User: The target is large ribosomal subunit protein uL22: MPIRAIHRNFGMSPSKVRRLLHLIKGKPVNDAIAAIQVSPSPAAKALVKVIKSAVANAENNAMMNPDSLKIVEAFANEALKLKRYRPQSRGRISPIIRRSCHITIGVDEEVSNGS

The starting nanobody, numbered sequentially along its chain, is: QVQLVESGGGSVQAGGSLRLSCAASGRTSSILLIAWFRQAPGKERENVAVINWRDGNTYYAESVKGRFTISRDNAKNTVYLQMNSLKPEDTAVYYCAAWASDSRGSDDYGPFSYWGQGTQVTVSS

Modelled complex:
Amino acid sequence: MPIRAIHRNFGMSPSKVRRLLHLIKGKPVNDAIAAIQVSPSPAAKALVKVIKSAVANAENNAMMNPDSLKIVEAFANEALKLKRYRPQSRGRISPIIRRSCHITIGVDEEVSNGS
Amino acid sequence: QVQLVESGGGSVQAGGSLRLSCAASGRTSSILLIAWFRQAPGKERENVAVINWRDGNTYYAESVKGRFTISRDNAKNTVYLQMNSLKPEDTAVYYCAAWASDSRGSDDYGPFSYWGQGTQVTVSS
């Protein structure tokens, strides 16, 4: 039922992204974008792109009016941990664990039809 | 197509006030959001305020909360930015921008595809 867009392997931990997801869940898409657009964080910029993709999917594939869309799903799941090693150092390994997540945004038309 | 024209910029002393105007024309019924951005020399353009065109809900960057107010005059298709308690760091070119249902926007600035020419605001200490 909801029209989804997914951003896989975003290079930030799920907990950092979830703070922003809390701000947008349940909001009309226009208000959700407005609320996070004023934040300078990289997570906010990524979320705007995911929301735009979900809106475009809803408009193009389901013929929905973007002006009537609401964020009905907004969650982040942990992706595989990214380990990085510097290949220049012989005999010593100092792994850097970089957490990442899959961001899912689902939109649907507003359920309220007036009165 | 949407056209935006800013006005109201100028010079003011720190602690002063200015009101910017953004007149929208063209297919204004397609507008979803209007925003004010600013760009200081050597810095990235930043979004400072957004208003939802339909219901009037407003959102502000932390750097301007409590000092700036975005509003709309429905009869005139005009959006205002009231800037109070101005600081030298508010010095920038201010741009009005619109997201309309017929546009896909820019990756750098979110959904905003329609832009005014900008108006200079200078705050002297």

Expert: All structures and effects here are computed, not measured, with each outcome drawn from comparing predicted interfaces.

User: What does L to Y at position 32 do?

Expert: Predicted affinity rises. In the binder's CDR1, L32 rests against target D67, and Y32 keeps that contact while also reaching P66. The broader ring probably covers more of this patch. This mutant becomes the current lead.

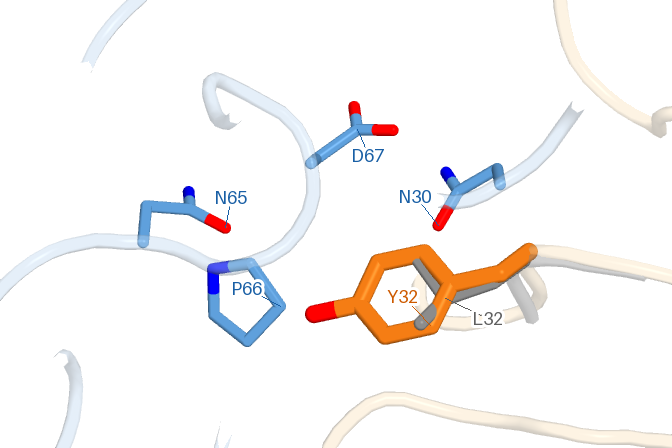
L to Y at 32 near target N30, N65, P66 and D67, with the old side chain gray, the new one orange and target residues blue. Only one of the repeated predictions is pictured each time, with dashes for its possible hydrogen bonds; the text counts only contacts that most of the models share.

User: And G to R at position 110?

Expert: Predicted affinity falls sharply. G110 in CDR3 makes a backbone hydrogen bond to target K52, which R110 only grazes. Binder Y109 also loses its backbone bond to target Q37. The loop may need glycine's small size or flexibility here.

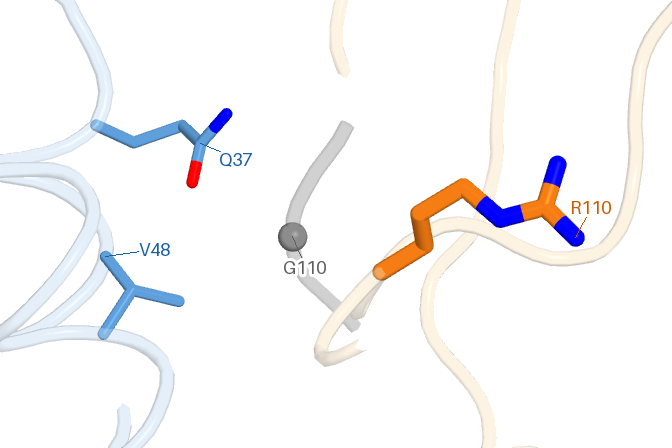
G to R at 110, with target Q37 and V48.

User: What about R to N at position 54 with G to Y at 105?

Expert: The pair brings a large fall in predicted affinity. In CDR3, Y105 lies against target V48, K49 and K52 and bonds to the K45 backbone, while binder D107 gains a salt bridge to K49. But CDR2 loses the salt bridge from R54 to target D67, and the hydrogen bonds of binder Y59 and G110 disappear. The new contacts apparently cannot compensate.

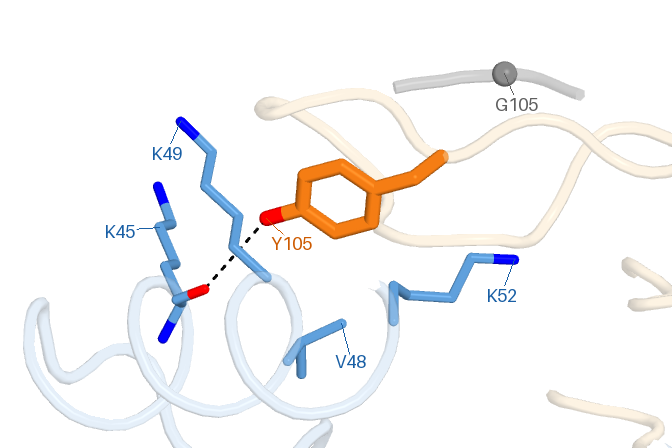
G to Y at 105, with target K45, V48, K49 and K52.

User: How about L to I at position 33 with Y to T at 59?

Expert: Predicted affinity falls steeply, and no reliable binding arrangement emerges. In the current lead, L33 in CDR1 touches target N30 and A34, while Y59 in CDR2 covers D31, A34 and A35 and hydrogen-bonds to D31. Either edit could spoil the fit on this helical surface.

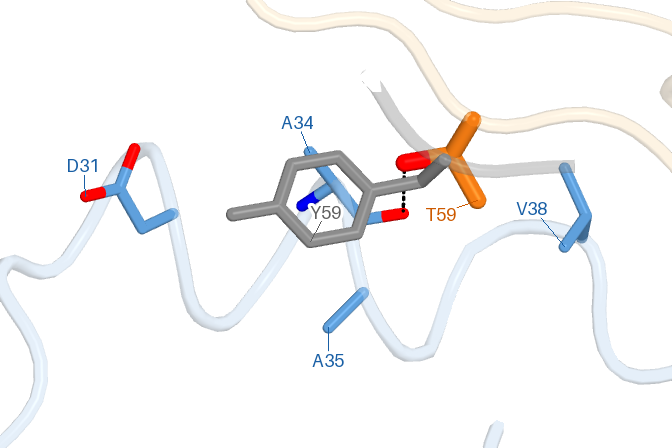
Y to T at 59, with target D31, A34, A35 and V38.

User: What does R to Y at position 54 do?

Expert: Here predicted affinity falls. The salt bridge to target D67 is gone, Y54 finds no lasting partner, and binder Y32 slips off target P66. Binder D107 does meet target K49, but a neutral ring seems a poor substitute for a positive charge facing an aspartate.

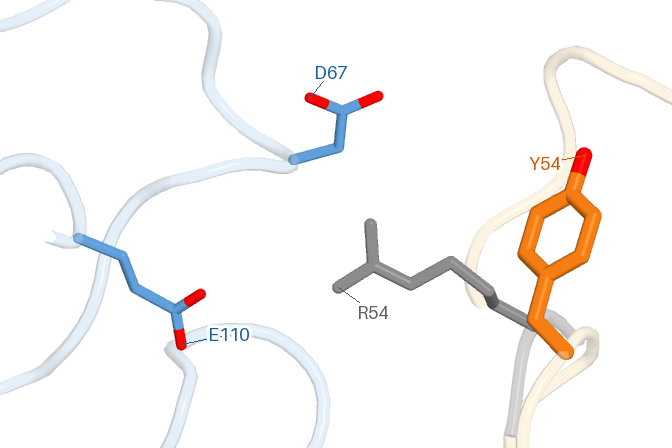
R to Y at 54, with target D67 and E110.

User: And F to Y at position 112?

Expert: There is a large fall in predicted affinity. Both rings sit against target Q37 from CDR3, yet binder Y32 leaves target P66, and binder Y59 and G110 lose their hydrogen bonds. The added hydroxyl may shift the binder, though the local contact does not explain the result.

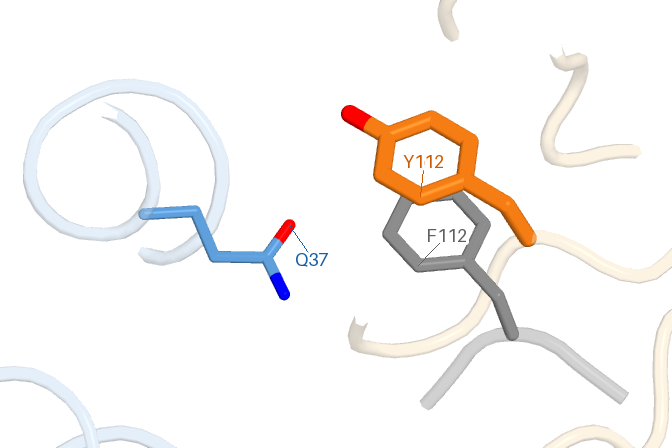
F to Y at 112, with target Q37.

User: What about S to L at position 101 with P to G at 111?

Expert: Predicted affinity falls heavily, leaving the binder's placement uncertain. Within CDR3, S101 only brushes target E59, whereas P111 nestles against target I33 and K52. Glycine removes that ring and probably loosens the loop, but the leucine could also be responsible.

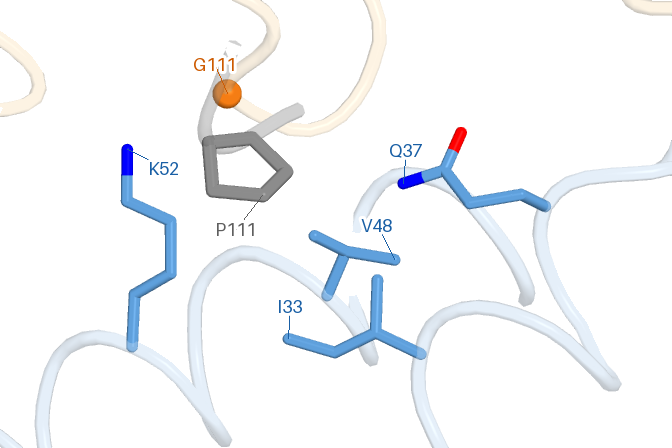
P to G at 111, with target I33, Q37, V48 and K52.

User: How does N to H at position 52 fare?

Expert: Predicted affinity falls a long way. The binder's N52, in CDR2, hydrogen-bonds to target D31, and H52 exchanges that bond for simple contact with N30. Its rigid ring may be unable to point a donor at the aspartate.

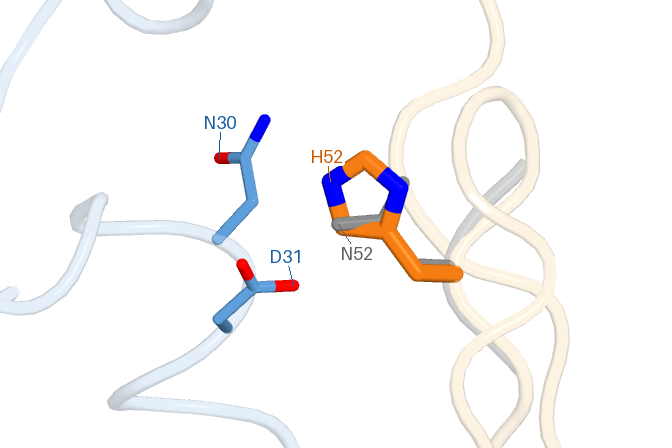
N to H at 52, with target N30 and D31.

User: And N to Y at position 52?

Expert: Predicted affinity again falls sharply, this time without a dependable model of the complex. Together with histidine, this suggests that a ring is ill suited to replace the asparagine's bond to target D31.

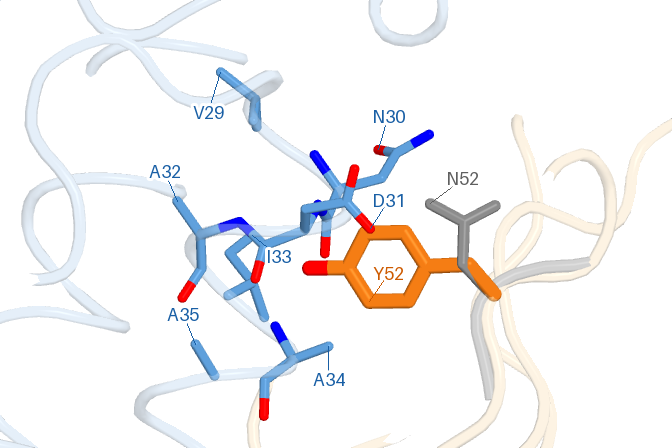
N to Y at 52, laid onto the earlier design's pose, with target V29 through A35.

User: What does G to E at position 105 do?

Expert: Predicted affinity stays about level. Either CDR3 residue only skims target K52, so the new charge forms no salt bridge. Binder V50 gains contact with target Q37 and binder N57 bonds to D31, while G110 loses its bond to the target. The current lead stays.

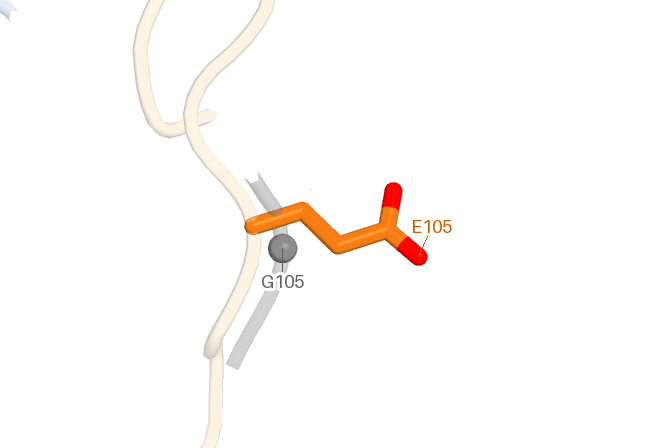
G to E at 105, with no target residue close enough to draw.

User: And Y to F at position 59?

Expert: There is little change in predicted affinity. F59 still covers target D31, A34 and A35, and binder N57 supplies a hydrogen bond to D31 in place of the hydroxyl's. The ring appears to be what matters. The current lead keeps Y59.

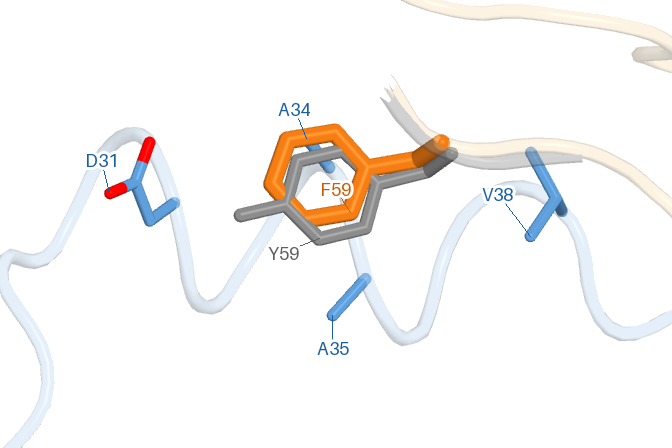
Y to F at 59, with target D31, A34, A35 and V38.

User: What about Y to K at position 59?

Expert: Predicted affinity falls steeply, and the binder has no trustworthy placement. Lysine could in principle pair with target D31, but it lacks the flat face that probably suits the small side chains of A34 and A35.

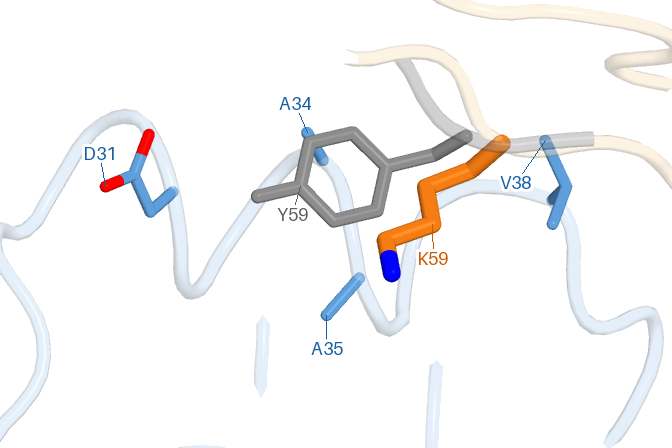
Y to K at 59, with target D31, A34, A35 and V38.

User: And N to P at position 57 with Y to R at 59?

Expert: The fall in predicted affinity is large, with no convincing complex. Binder N57 is only marginally in contact with target D31, but proline could distort CDR2. Arginine also removes the ring over target A34 and A35, and the two effects cannot be separated.

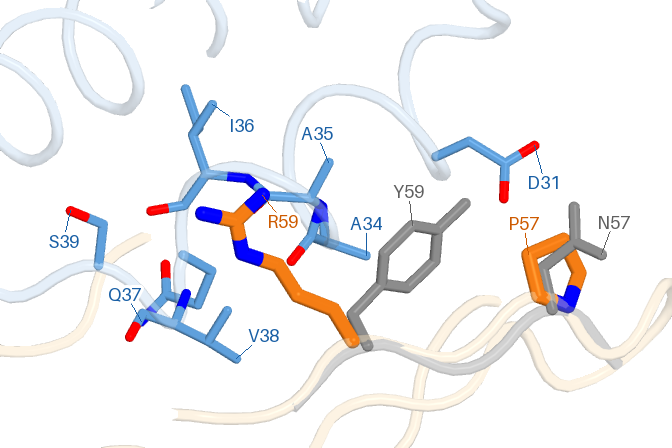
N to P at 57 and Y to R at 59, laid onto the earlier design's pose, with target D31 and A34 through S39.

User: What does W to Y at position 99 do?

Expert: Predicted affinity rises. W99 in CDR3 presses against target N30 and I33, which Y99 touches only lightly, and binder L33 now reaches target I33. The smaller ring may let its neighbors settle, although binder Y32 loses target P66 and G110 loses its bond to target K52, so the contacts explain the gain only partly. This mutant is now the current lead.

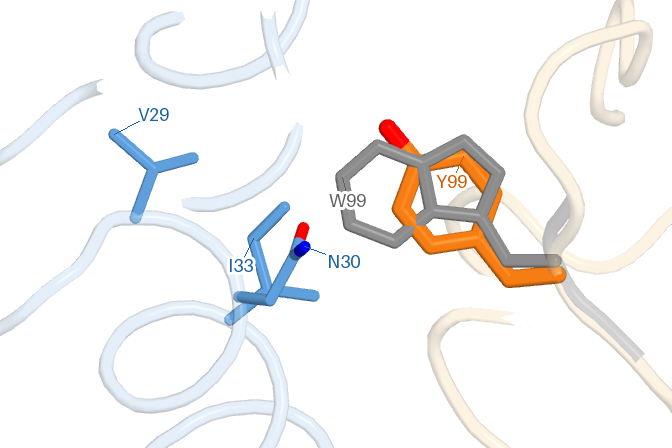
W to Y at 99, with target V29, N30 and I33.

User: And Y to G at position 99?

Expert: Predicted affinity falls sharply. G99 keeps no stable contact, and the losses spread: binder Y32 and R54 let go of target D67, and binder L33 leaves A34. Despite its light contacts, the ring seems to support the surrounding loops.

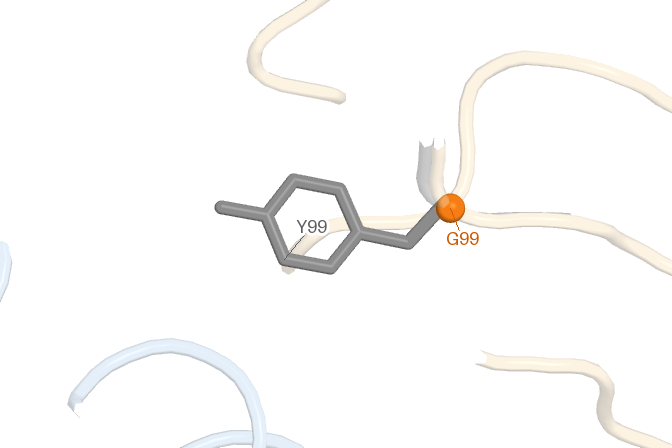
Y to G at 99, with the old binder laid onto the new pose and no target residue close enough to draw.

User: How about N to R at position 52 with D to G at 107?

Expert: With this pair, predicted affinity rises. Where binder N52 had a hydrogen bond to target D31, R52 forms salt bridges with both D31 and D67 and bonds to the D67 backbone. Binder R54 also engages that backbone, and Y32 regains target P66. In CDR3, position 107 only grazes target K49 before and after. A long, flexible, positive side chain plausibly suits the paired aspartates, though neither edit is tested alone. Both carry into the current lead.

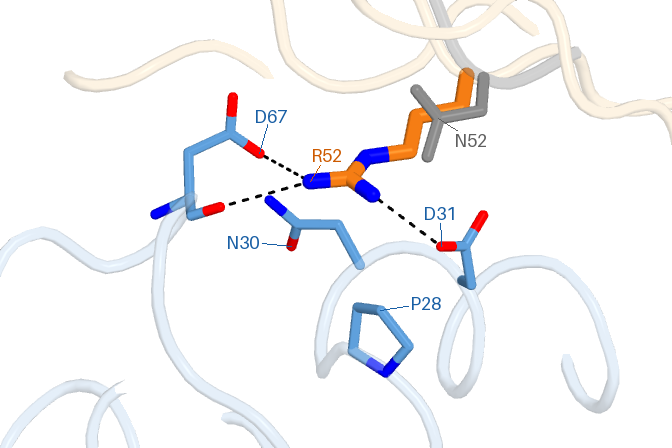
N to R at 52, with target P28, N30, D31 and D67.

User: What about Y to Q at position 99?

Expert: Predicted affinity falls markedly, and the docking becomes unreliable. In the current lead, Y99 lies against target K52 and hydrogen-bonds to it. Glutamine can make hydrogen bonds too, so the missing ring is the likelier problem.

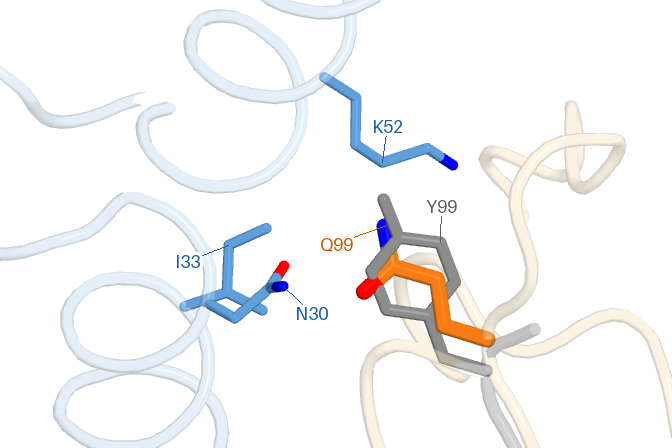
Y to Q at 99, with target N30, I33 and K52.

User: And R to K at position 54 with F to L at 112?

Expert: Predicted affinity takes a large fall, with no credible bound arrangement. Binder R54 holds target D67 through both side chain and backbone, and F112 rests against target Q37. Lysine keeps the charge but offers fewer hydrogen-bonding options, while leucine stays hydrophobic but loses the flat ring. Either could be the cause.

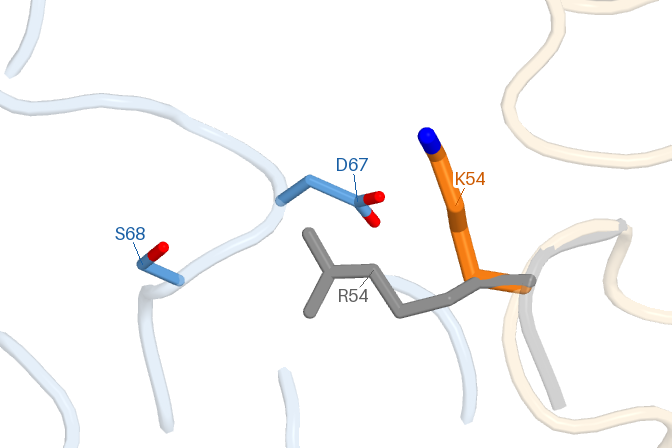
R to K at 54, laid onto the earlier design's pose, with target D67 and S68.

User: Which design is best overall, and what does this target want?

Expert: The best carries L to Y at 32, N to R at 52, W to Y at 99 and D to G at 107. Its predicted affinity is far above the start's, and its interface is modelled with confidence: QVQLVESGGGSVQAGGSLRLSCAASGRTSSIYLIAWFRQAPGKERENVAVIRWRDGNTYYAESVKGRFTISRDNAKNTVYLQMNSLKPEDTAVYYCAAYASDSRGSGDYGPFSYWGQGTQVTVSS

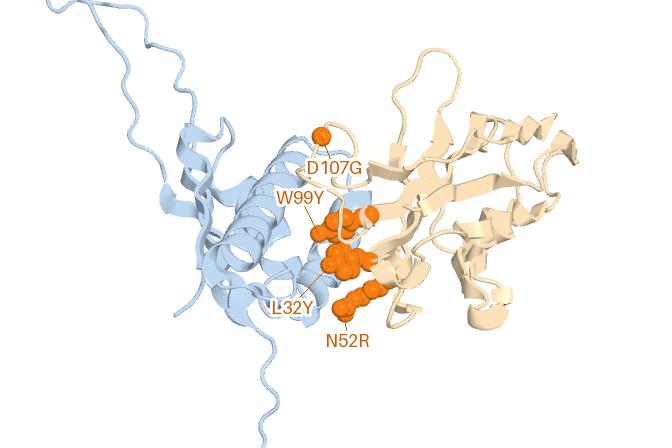
The final complex, with the target pale blue, the binder pale orange and side chains that differ from the start as orange spheres.

The predictions favor arginines at binder positions 52 and 54, facing the target's acidic D31 and D67, with tyrosine at 32 covering P66 and D67. Along the target's helical surface, they favor tyrosine or phenylalanine at 59 over A34 and A35, and phenylalanine at 112 against Q37. Position 99 does best with tyrosine, which reaches target K52. Binder L33 and P111 both contact target I33 and look worth keeping, though each is changed only alongside another edit.

The predictions disfavor histidine or tyrosine at 52, tyrosine at 54, lysine at 59, glycine or glutamine at 99, arginine at 110 and even an added hydroxyl at 112. On this target they favor positive charge aimed at the aspartates, and well-fitted rings over the neighboring helices.